Interface changes in a nanobody against Pseudonocardia cupin domain-containing protein 5

The target is cupin domain-containing protein 5 from Pseudonocardia.

Target sequence: MFQNNSVLVPTTLADAVIHLHGDGAAEAAARRGGTAPGRWTVAAVRARSDADLHSDVWERHADGDEVLCAMSGGFDVHVRAADGGRETVVALTAPGSAVVVPAATWHRVSVRDPGDLLAVTRRSGTTHEHVREPGRPR

Starting nanobody, numbered sequentially along the chain: QVQLVESGGGLVQPGGRLRLSCAASGFSLEDLYIQWYRQSPGTERELVAAIAIDEGSADYGDSVKGRFTISRDNAKTTVYLEMNSLKPEDTATYYCSADQDRRSYWGRGTQVTVSS

Co-folded model of the target and the binder:
Amino acid sequence: MFQNNSVLVPTTLADAVIHLHGDGAAEAAARRGGTAPGRWTVAAVRARSDADLHSDVWERHADGDEVLCAMSGGFDVHVRAADGGRETVVALTAPGSAVVVPAATWHRVSVRDPGDLLAVTRRSGTTHEHVREPGRPR
Amino acid sequence: QVQLVESGGGLVQPGGRLRLSCAASGFSLEDLYIQWYRQSPGTERELVAAIAIDEGSADYGDSVKGRFTISRDNAKTTVYLEMNSLKPEDTATYYCSADQDRRSYWGRGTQVTVSS
């Protein structure tokens, strides 16, 4: 008579997120729960077009850096300078291309080529601002 | 598991008013950003209003500012769009959408028709 064996069950990030906790624990959840301090969330989106990413919305994550990775396809990461200067664009076009967006940096993402975008984000303190002109979802 | 359901659309005369509702179920209320968009045939989808559920801040498209008001009832996880002084140009399908952690979710839409 034997104890139950643990079975690893894969999770698709299309339907779930993975929360990373400060003690090193990780857990899958059907939806993102809360914005607990110290918790990071691994999320993915299959983006067919700008509407799948709300590309017309600037986001700012006050409490941590964000990793954005093009798993497939291609994406433009638009960044506003802290001093109100020029917007810059970082293209993620090779599989596995990634960028770190510093905390408290206004950014938005648009679709260059349809594909999967991975994000690792500390979303506590996130704020939003709509683009006034170009970049509206199609 | 998650769901957005719009309601409250209909036929109304110019100068009239309507209130649209967006019931958002299955979402975490933290870091939930809900938006109203509208689209007429042959046009691009247009932002109408948006609200950050946690902090309550609101944003409006230029064409509706001063006439429309977005609000929330967090106990019911519902967002409202009060539409006043309606014009024929406001005729469109109105969509509720949610942005949570890079994922976009869209409702099926509700029709608003402003006609004499």
């Amino acid at each position: 008579m034997f104890q139950n064996n643990s079975v690893l069950v894969p999770t698709t990030l299309a339907d779930a997120v993975i929360h990373l906790h400060g003690d090193g624990a990780a857990e899958a959840a059907a939806r993102r729960g809360g914005t607990a301090p110290g918790r990071w969330t691994v999320a993915a989106v299959r983006a067919r077009s700008d509407a799948d990413l709300h590309s017309d919305v600037w986001e700012r994550h006050a409490d941590g850096d964000e990793v954005l990775c093009a798993m497939s396809g291609g994406f433009d990461v638009h960044v506003r300078a802290a001093d109100g200067g020029r917007e810059t664009v970082v293209a993620l076009t090779a599989p596995g291309s990634a960028v770190v967006v510093p905390a408290a940096t206004w950014h938005r993402v648009s679709v260059r080529d349809p594909g999967d975008l991975l994000a690792v984000t500390r979303r506590s303190g996130t704020t939003h601002e709509h683009v006034r002109e170009p970049g509206r979802p199609r | 598991q998650v769901q957005l359901v719009e309601s409250g659309g209909g036929l109304v005369q110019p100068g009239g008013r309507l209130r649209l509702s967006c019931a958002a179920s299955g979402f975490s209320l933290e870091d939930l950003y809900i938006q109203w968009y509208r689209q007429s045939p042959g046009t691009e989808r247009e932002l109408v209003a948006a609200i950050a559920i946690d902090e309550g801040s609101a944003d409006y498209g230029d064409s509706v500012k001063g006439r429309f008001t977005i609000s929330r009832d967090n106990a019911k996880t519902t967002v409202y769009l009060e539409m006043n002084s309606l014009k024929p140009e406001d005729t469109a399908t109105y969509y509720c959408s949610a942005d949570q952690d890079r994922r976009s979710y869209w409702g099926r839409g509700t029709q608003v028709t402003v006609s004499s």

All structures and effects on binding described here are computed, not measured.

The first mutant, D99L, is predicted to strengthen binding. In the nanobody's CDR3 loop, Asp99 lies against target His54 but brings its negative charge close to target Glu59. Leucine keeps the histidine contact and also reaches target Val57, so the gain probably combines relief of repulsion with added hydrophobic contact. The change is carried forward.

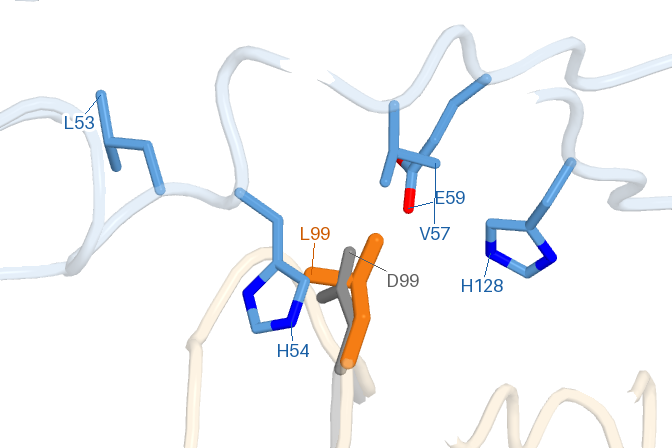
D99L beside target His54, Val57 and Glu59, with the old side chain gray, the new one orange and target residues blue. These views use one predicted model apiece and draw its polar contacts as dashes; a bond that most other predictions lack is treated as absent in the text.

D31I/L99K ranks far worse than the best design so far. Lys99 forms a salt bridge with target Glu59 but gives up Val57, while in CDR1 Ile31 loses the contact that Asp31 makes with target Thr126. Binder Glu30 also loses its hydrogen bonds to target Thr35. The new charge pair apparently cannot offset these losses, although the penalty cannot be assigned to either change alone.

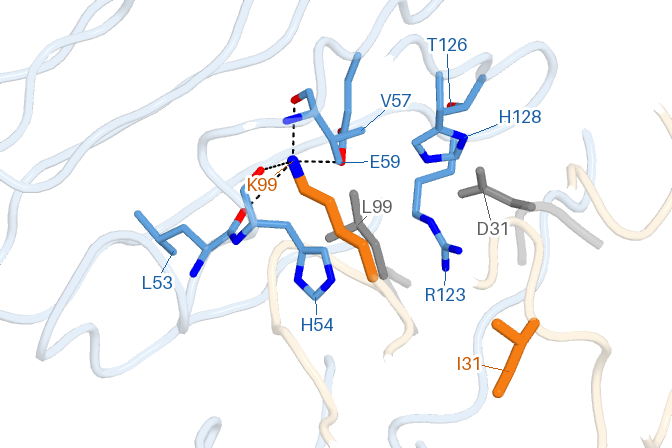
D31I/L99K with target Val57, Glu59 and Thr126.

The mutant F27Y/D31E/D59S is expected to reduce affinity. Tyr27 adds hydrogen bonds to the backbone of target Arg31 and Arg32, and binder position 31 exchanges target Thr126 for Gly33. In CDR2, Ser59 cannot maintain the salt bridge from Asp59 to target Arg132. That loss, with backbone bonds lost at binder Ser28 and Glu30, may outweigh what the tyrosine adds.

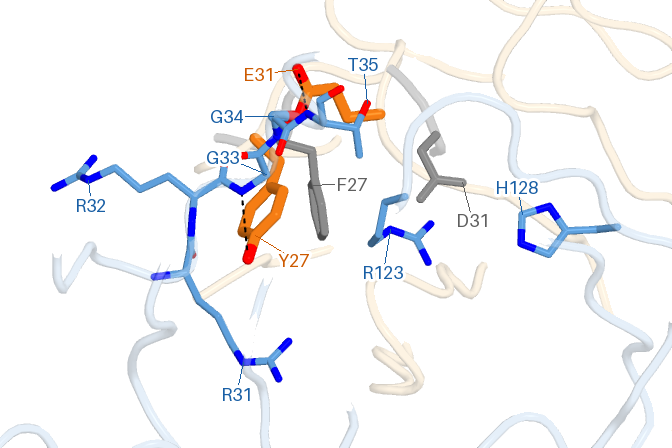
F27Y/D31E near target Arg31, Arg32 and Gly33.

S104T, in CDR3, is predicted to destabilize the complex. Ser104 donates and accepts hydrogen bonds along the target backbone from Ala51 to His54, whereas threonine retains only the bond to His54. Binder Trp106 also loses its hold on target Ala51 and His54. Since the hydroxyl is preserved, the likely difficulty is fitting an extra methyl group into a snug site.

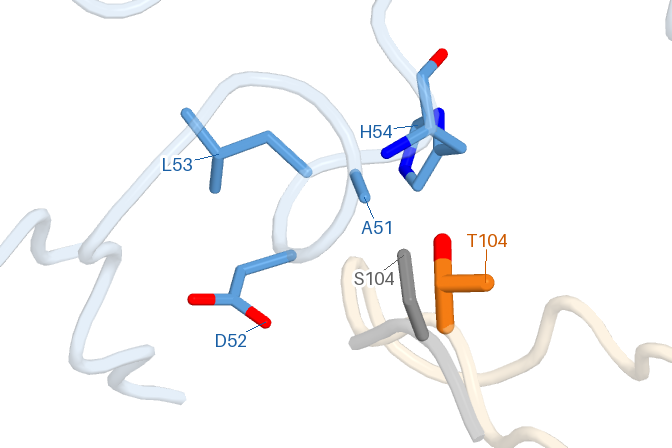
S104T alongside target Ala51 to His54.

With D59E/S104L, binding is predicted to weaken greatly. Leu104 still touches target His54 but makes none of the serine's hydrogen bonds. Binder Glu59 trades the salt bridge with target Arg132 for contacts with Glu129 and His130. Both changes may contribute, and the result is consistent with a need for serine at position 104.

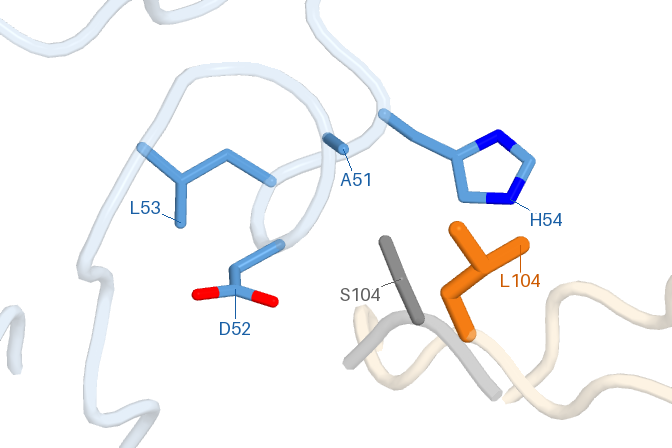
S104L with target Ala51, Asp52, Leu53 and His54.

G26D/Q35T/R102K ranks better and becomes the best design so far. In CDR3, Lys102 preserves the arginine's salt bridges to target Glu59 and Glu66 and its hydrogen bond to His107, adds a bond to His61, and rests against Leu68 instead of Val45 and Leu117. Binder Thr35 meets target His130, where glutamine bonds to His54, and binder Asp26 only grazes the target. Lysine may fit the acidic pocket better, but its effect is not isolated.

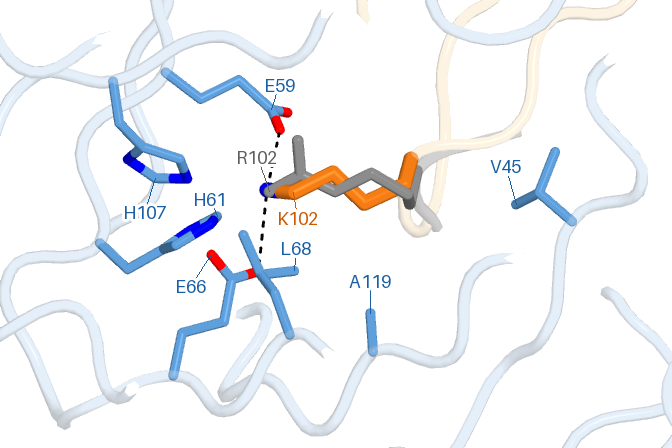
R102K among target Glu59, His61, Glu66 and His107.

For Y33S/L99S/S104W, a large reduction in affinity is expected. In CDR1, Ser33 bonds to target His128 but lacks the tyrosine's reach to Val57 and His130, and Ser99 scarcely meets the target. Trp104 contacts target Leu53, His54 and Val57 at the expense of most of the serine's hydrogen bonds. The nanobody shifts on the target, plausibly because bulk is removed where it fills space and added where there is little room.

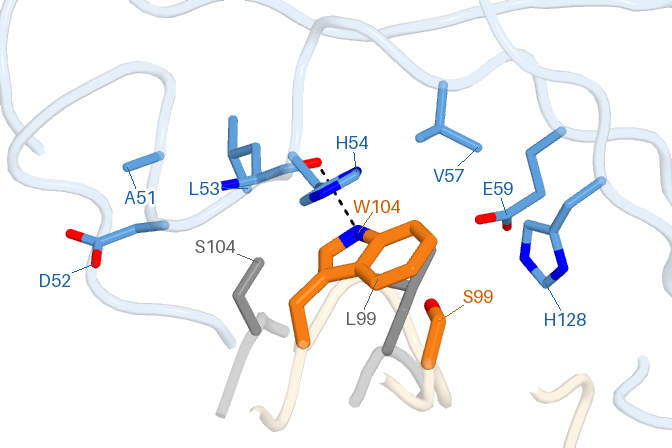
L99S/S104W with target Leu53, His54, Val57 and Glu59.

The reversion D26G ranks about the same as the best design so far, which keeps Asp26. Either residue only brushes target Arg32. The earlier gain from G26D/Q35T/R102K therefore probably comes from Q35T, R102K or both.

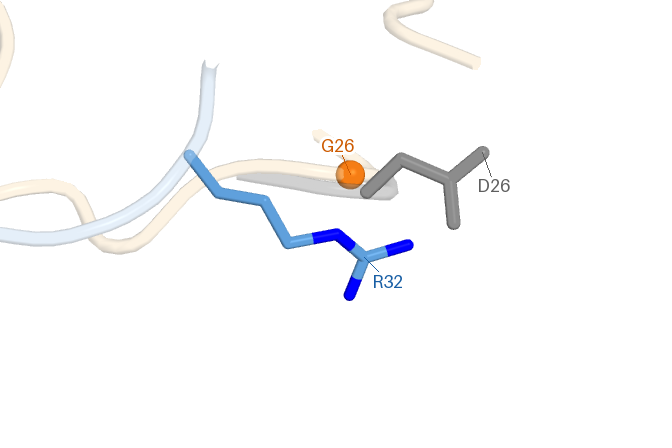
D26G near target Arg32.

K102Y is predicted to weaken binding. Tyrosine forms hydrogen bonds with target Glu66 and His107 and lies against Leu68, Val109, Leu117 and Ala119, but the salt bridges to Glu59 and Glu66 disappear. Positive charge seems to be worth more in this pocket than broader hydrophobic contact.

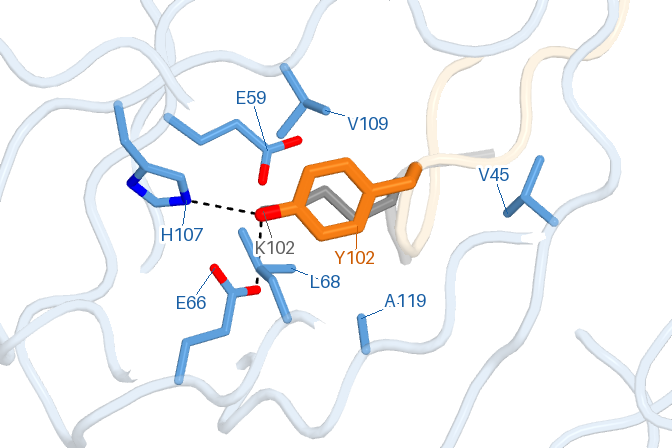
K102Y among target Glu59, Glu66, Leu68 and His107.

S28N leaves the expected affinity essentially unchanged and is not adopted. Ser28 in CDR1 sits against target Gly33, while asparagine makes only glancing contact, suggesting that little depends on this side chain's fit.

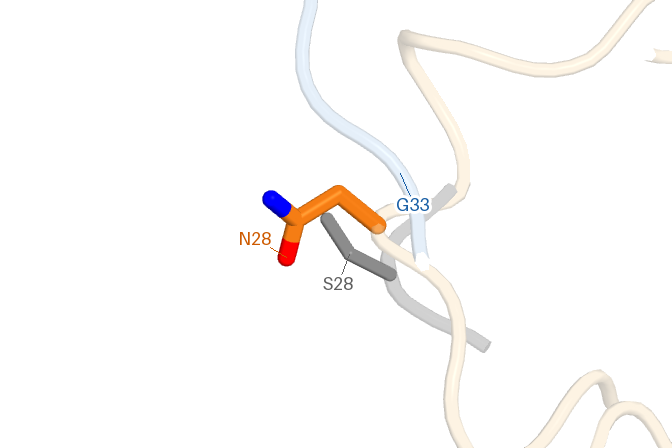
S28N beside target Gly33.

R103S makes no appreciable difference to the ranking, so Arg103 stays in CDR3. The arginine bonds to the backbone of target Ala14 and touches Val45, but lies near the positive charge of target Arg31. Serine replaces all of this with a hydrogen bond to Arg31, and the lost contacts and relieved repulsion may cancel.

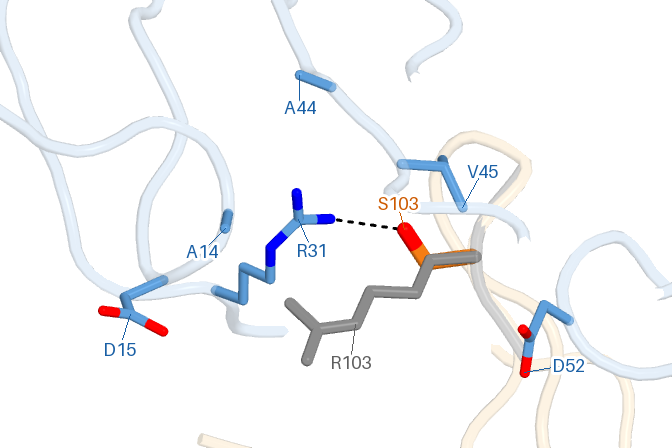
R103S with target Ala14, Arg31 and Val45.

A52D/D101E is predicted to stabilize the complex, and both changes are carried forward. Binder Asp52, in CDR2, only skims target Thr126 and His128, where alanine has no lasting contact. In CDR3, Glu101 gives up the aspartate's salt bridge to target Arg123 and its contact with Ala43, instead lying against Gly33 and Arg123 and making a backbone hydrogen bond to Arg31. Binder Ser28 and Glu30 regain bonds to the backbone of target Arg32 and Thr35, respectively. Better seating along this target loop may explain the gain, though neither change is tested alone.

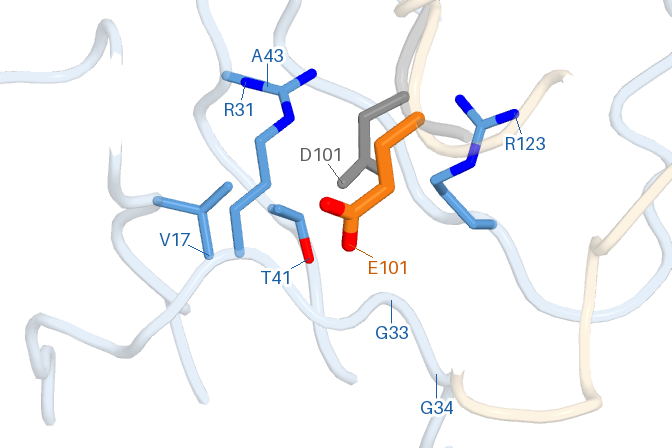
D101E with target Arg31, Gly33, Ala43 and Arg123.

Y33Q ranks far worse than the best design so far. Tyr33 spans target Val57, His128 and His130 and forms a hydrogen bond with His130, whereas glutamine contacts only His128. So large a penalty from a single change suggests that a flexible polar side chain cannot replace the broad ring and its hydroxyl.

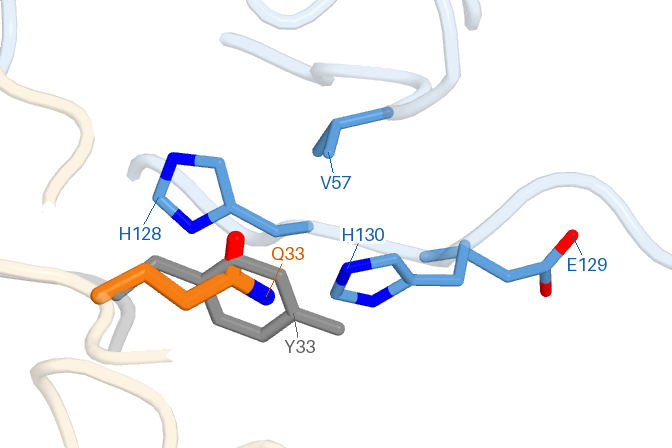
Y33Q facing target Val57, His128 and His130.

K102M/S104H is expected to reduce affinity. Met102 finds nonpolar contacts with target Ala44, Val45, Leu117 and Ala119 but cannot form salt bridges with the glutamates. His104 keeps the main-chain bond to target Asp52 and loses the rest of the serine's hydrogen bonds. Both losses echo earlier mutants, although their shares here are unknown.

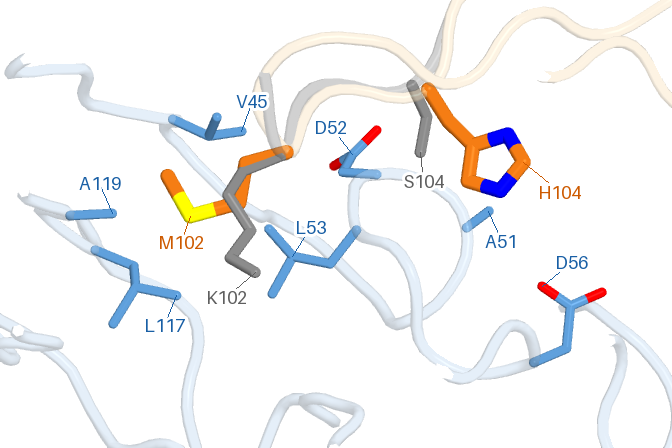
K102M/S104H with target Val45, Asp52, Leu53 and Leu117.

With L99F/Q100R, predicted binding stays about level, and the pair is not retained. Phe99 keeps target His54 and Glu59 and exchanges Val57 for Leu53 and His128. Arg100 extends the glutamine's contact with target Gly33 to Arg31, Arg32 and Arg123, while binder Ser28 and Glu30 lose backbone bonds nearby. The gains and losses may simply balance.

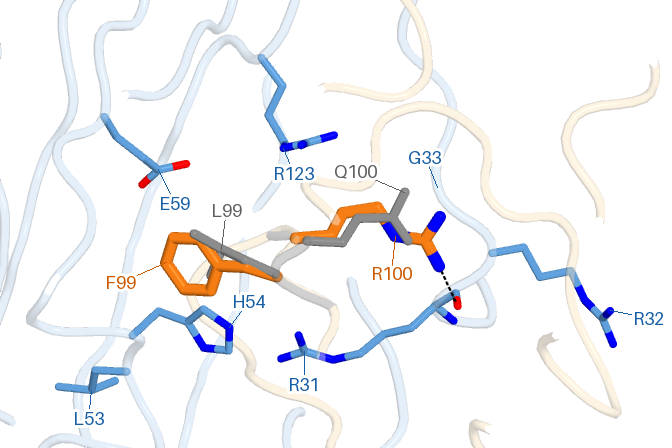
L99F/Q100R with target Arg32, Gly33, His54 and Glu59.

The best design overall carries G26D/Q35T/A52D/D99L/D101E/R102K. It ranks far better than the starting nanobody, and its interface is predicted with confidence.

Final sequence: QVQLVESGGGLVQPGGRLRLSCAASDFSLEDLYITWYRQSPGTERELVAAIDIDEGSADYGDSVKGRFTISRDNAKTTVYLEMNSLKPEDTATYYCSALQEKRSYWGRGTQVTVSS

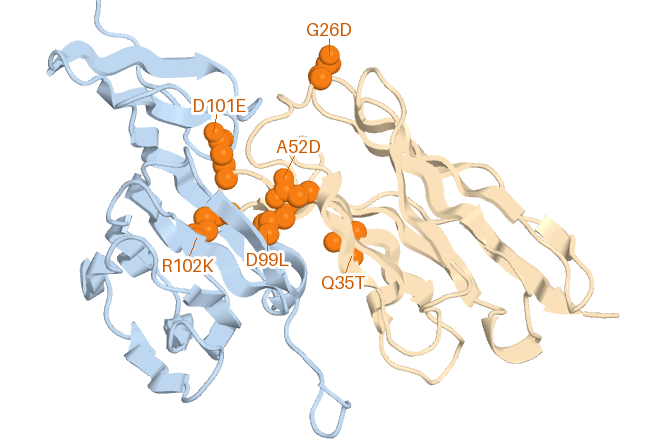
The whole final complex, with the target pale blue, the nanobody pale orange and side chains that differ from the start as orange spheres.

The predictions favor a binder built around Tyr33, Leu99, Lys102 and Ser104. Position 33 suits an aromatic ring that covers target Val57, His128 and His130. Position 99 suits a hydrophobic side chain beside target His54, with phenylalanine apparently tolerated in the company of Q100R. Position 102 calls for a positive charge near target Glu59 and Glu66, and position 104 for a small, unbranched side chain whose hydroxyl can reach the target backbone from Ala51 to His54. Backbone bonds to the target loop from Arg31 to Thr35 and the salt bridge from binder Asp59 to target Arg132 also appear worth keeping, though that evidence is indirect. Binder positions 26, 28 and 103 tolerate the changes tried. The predictions argue against aspartate at 99, an uncharged residue at 102, loss of the ring at 33 and anything bulkier than serine at 104, even when the replacement makes new contacts.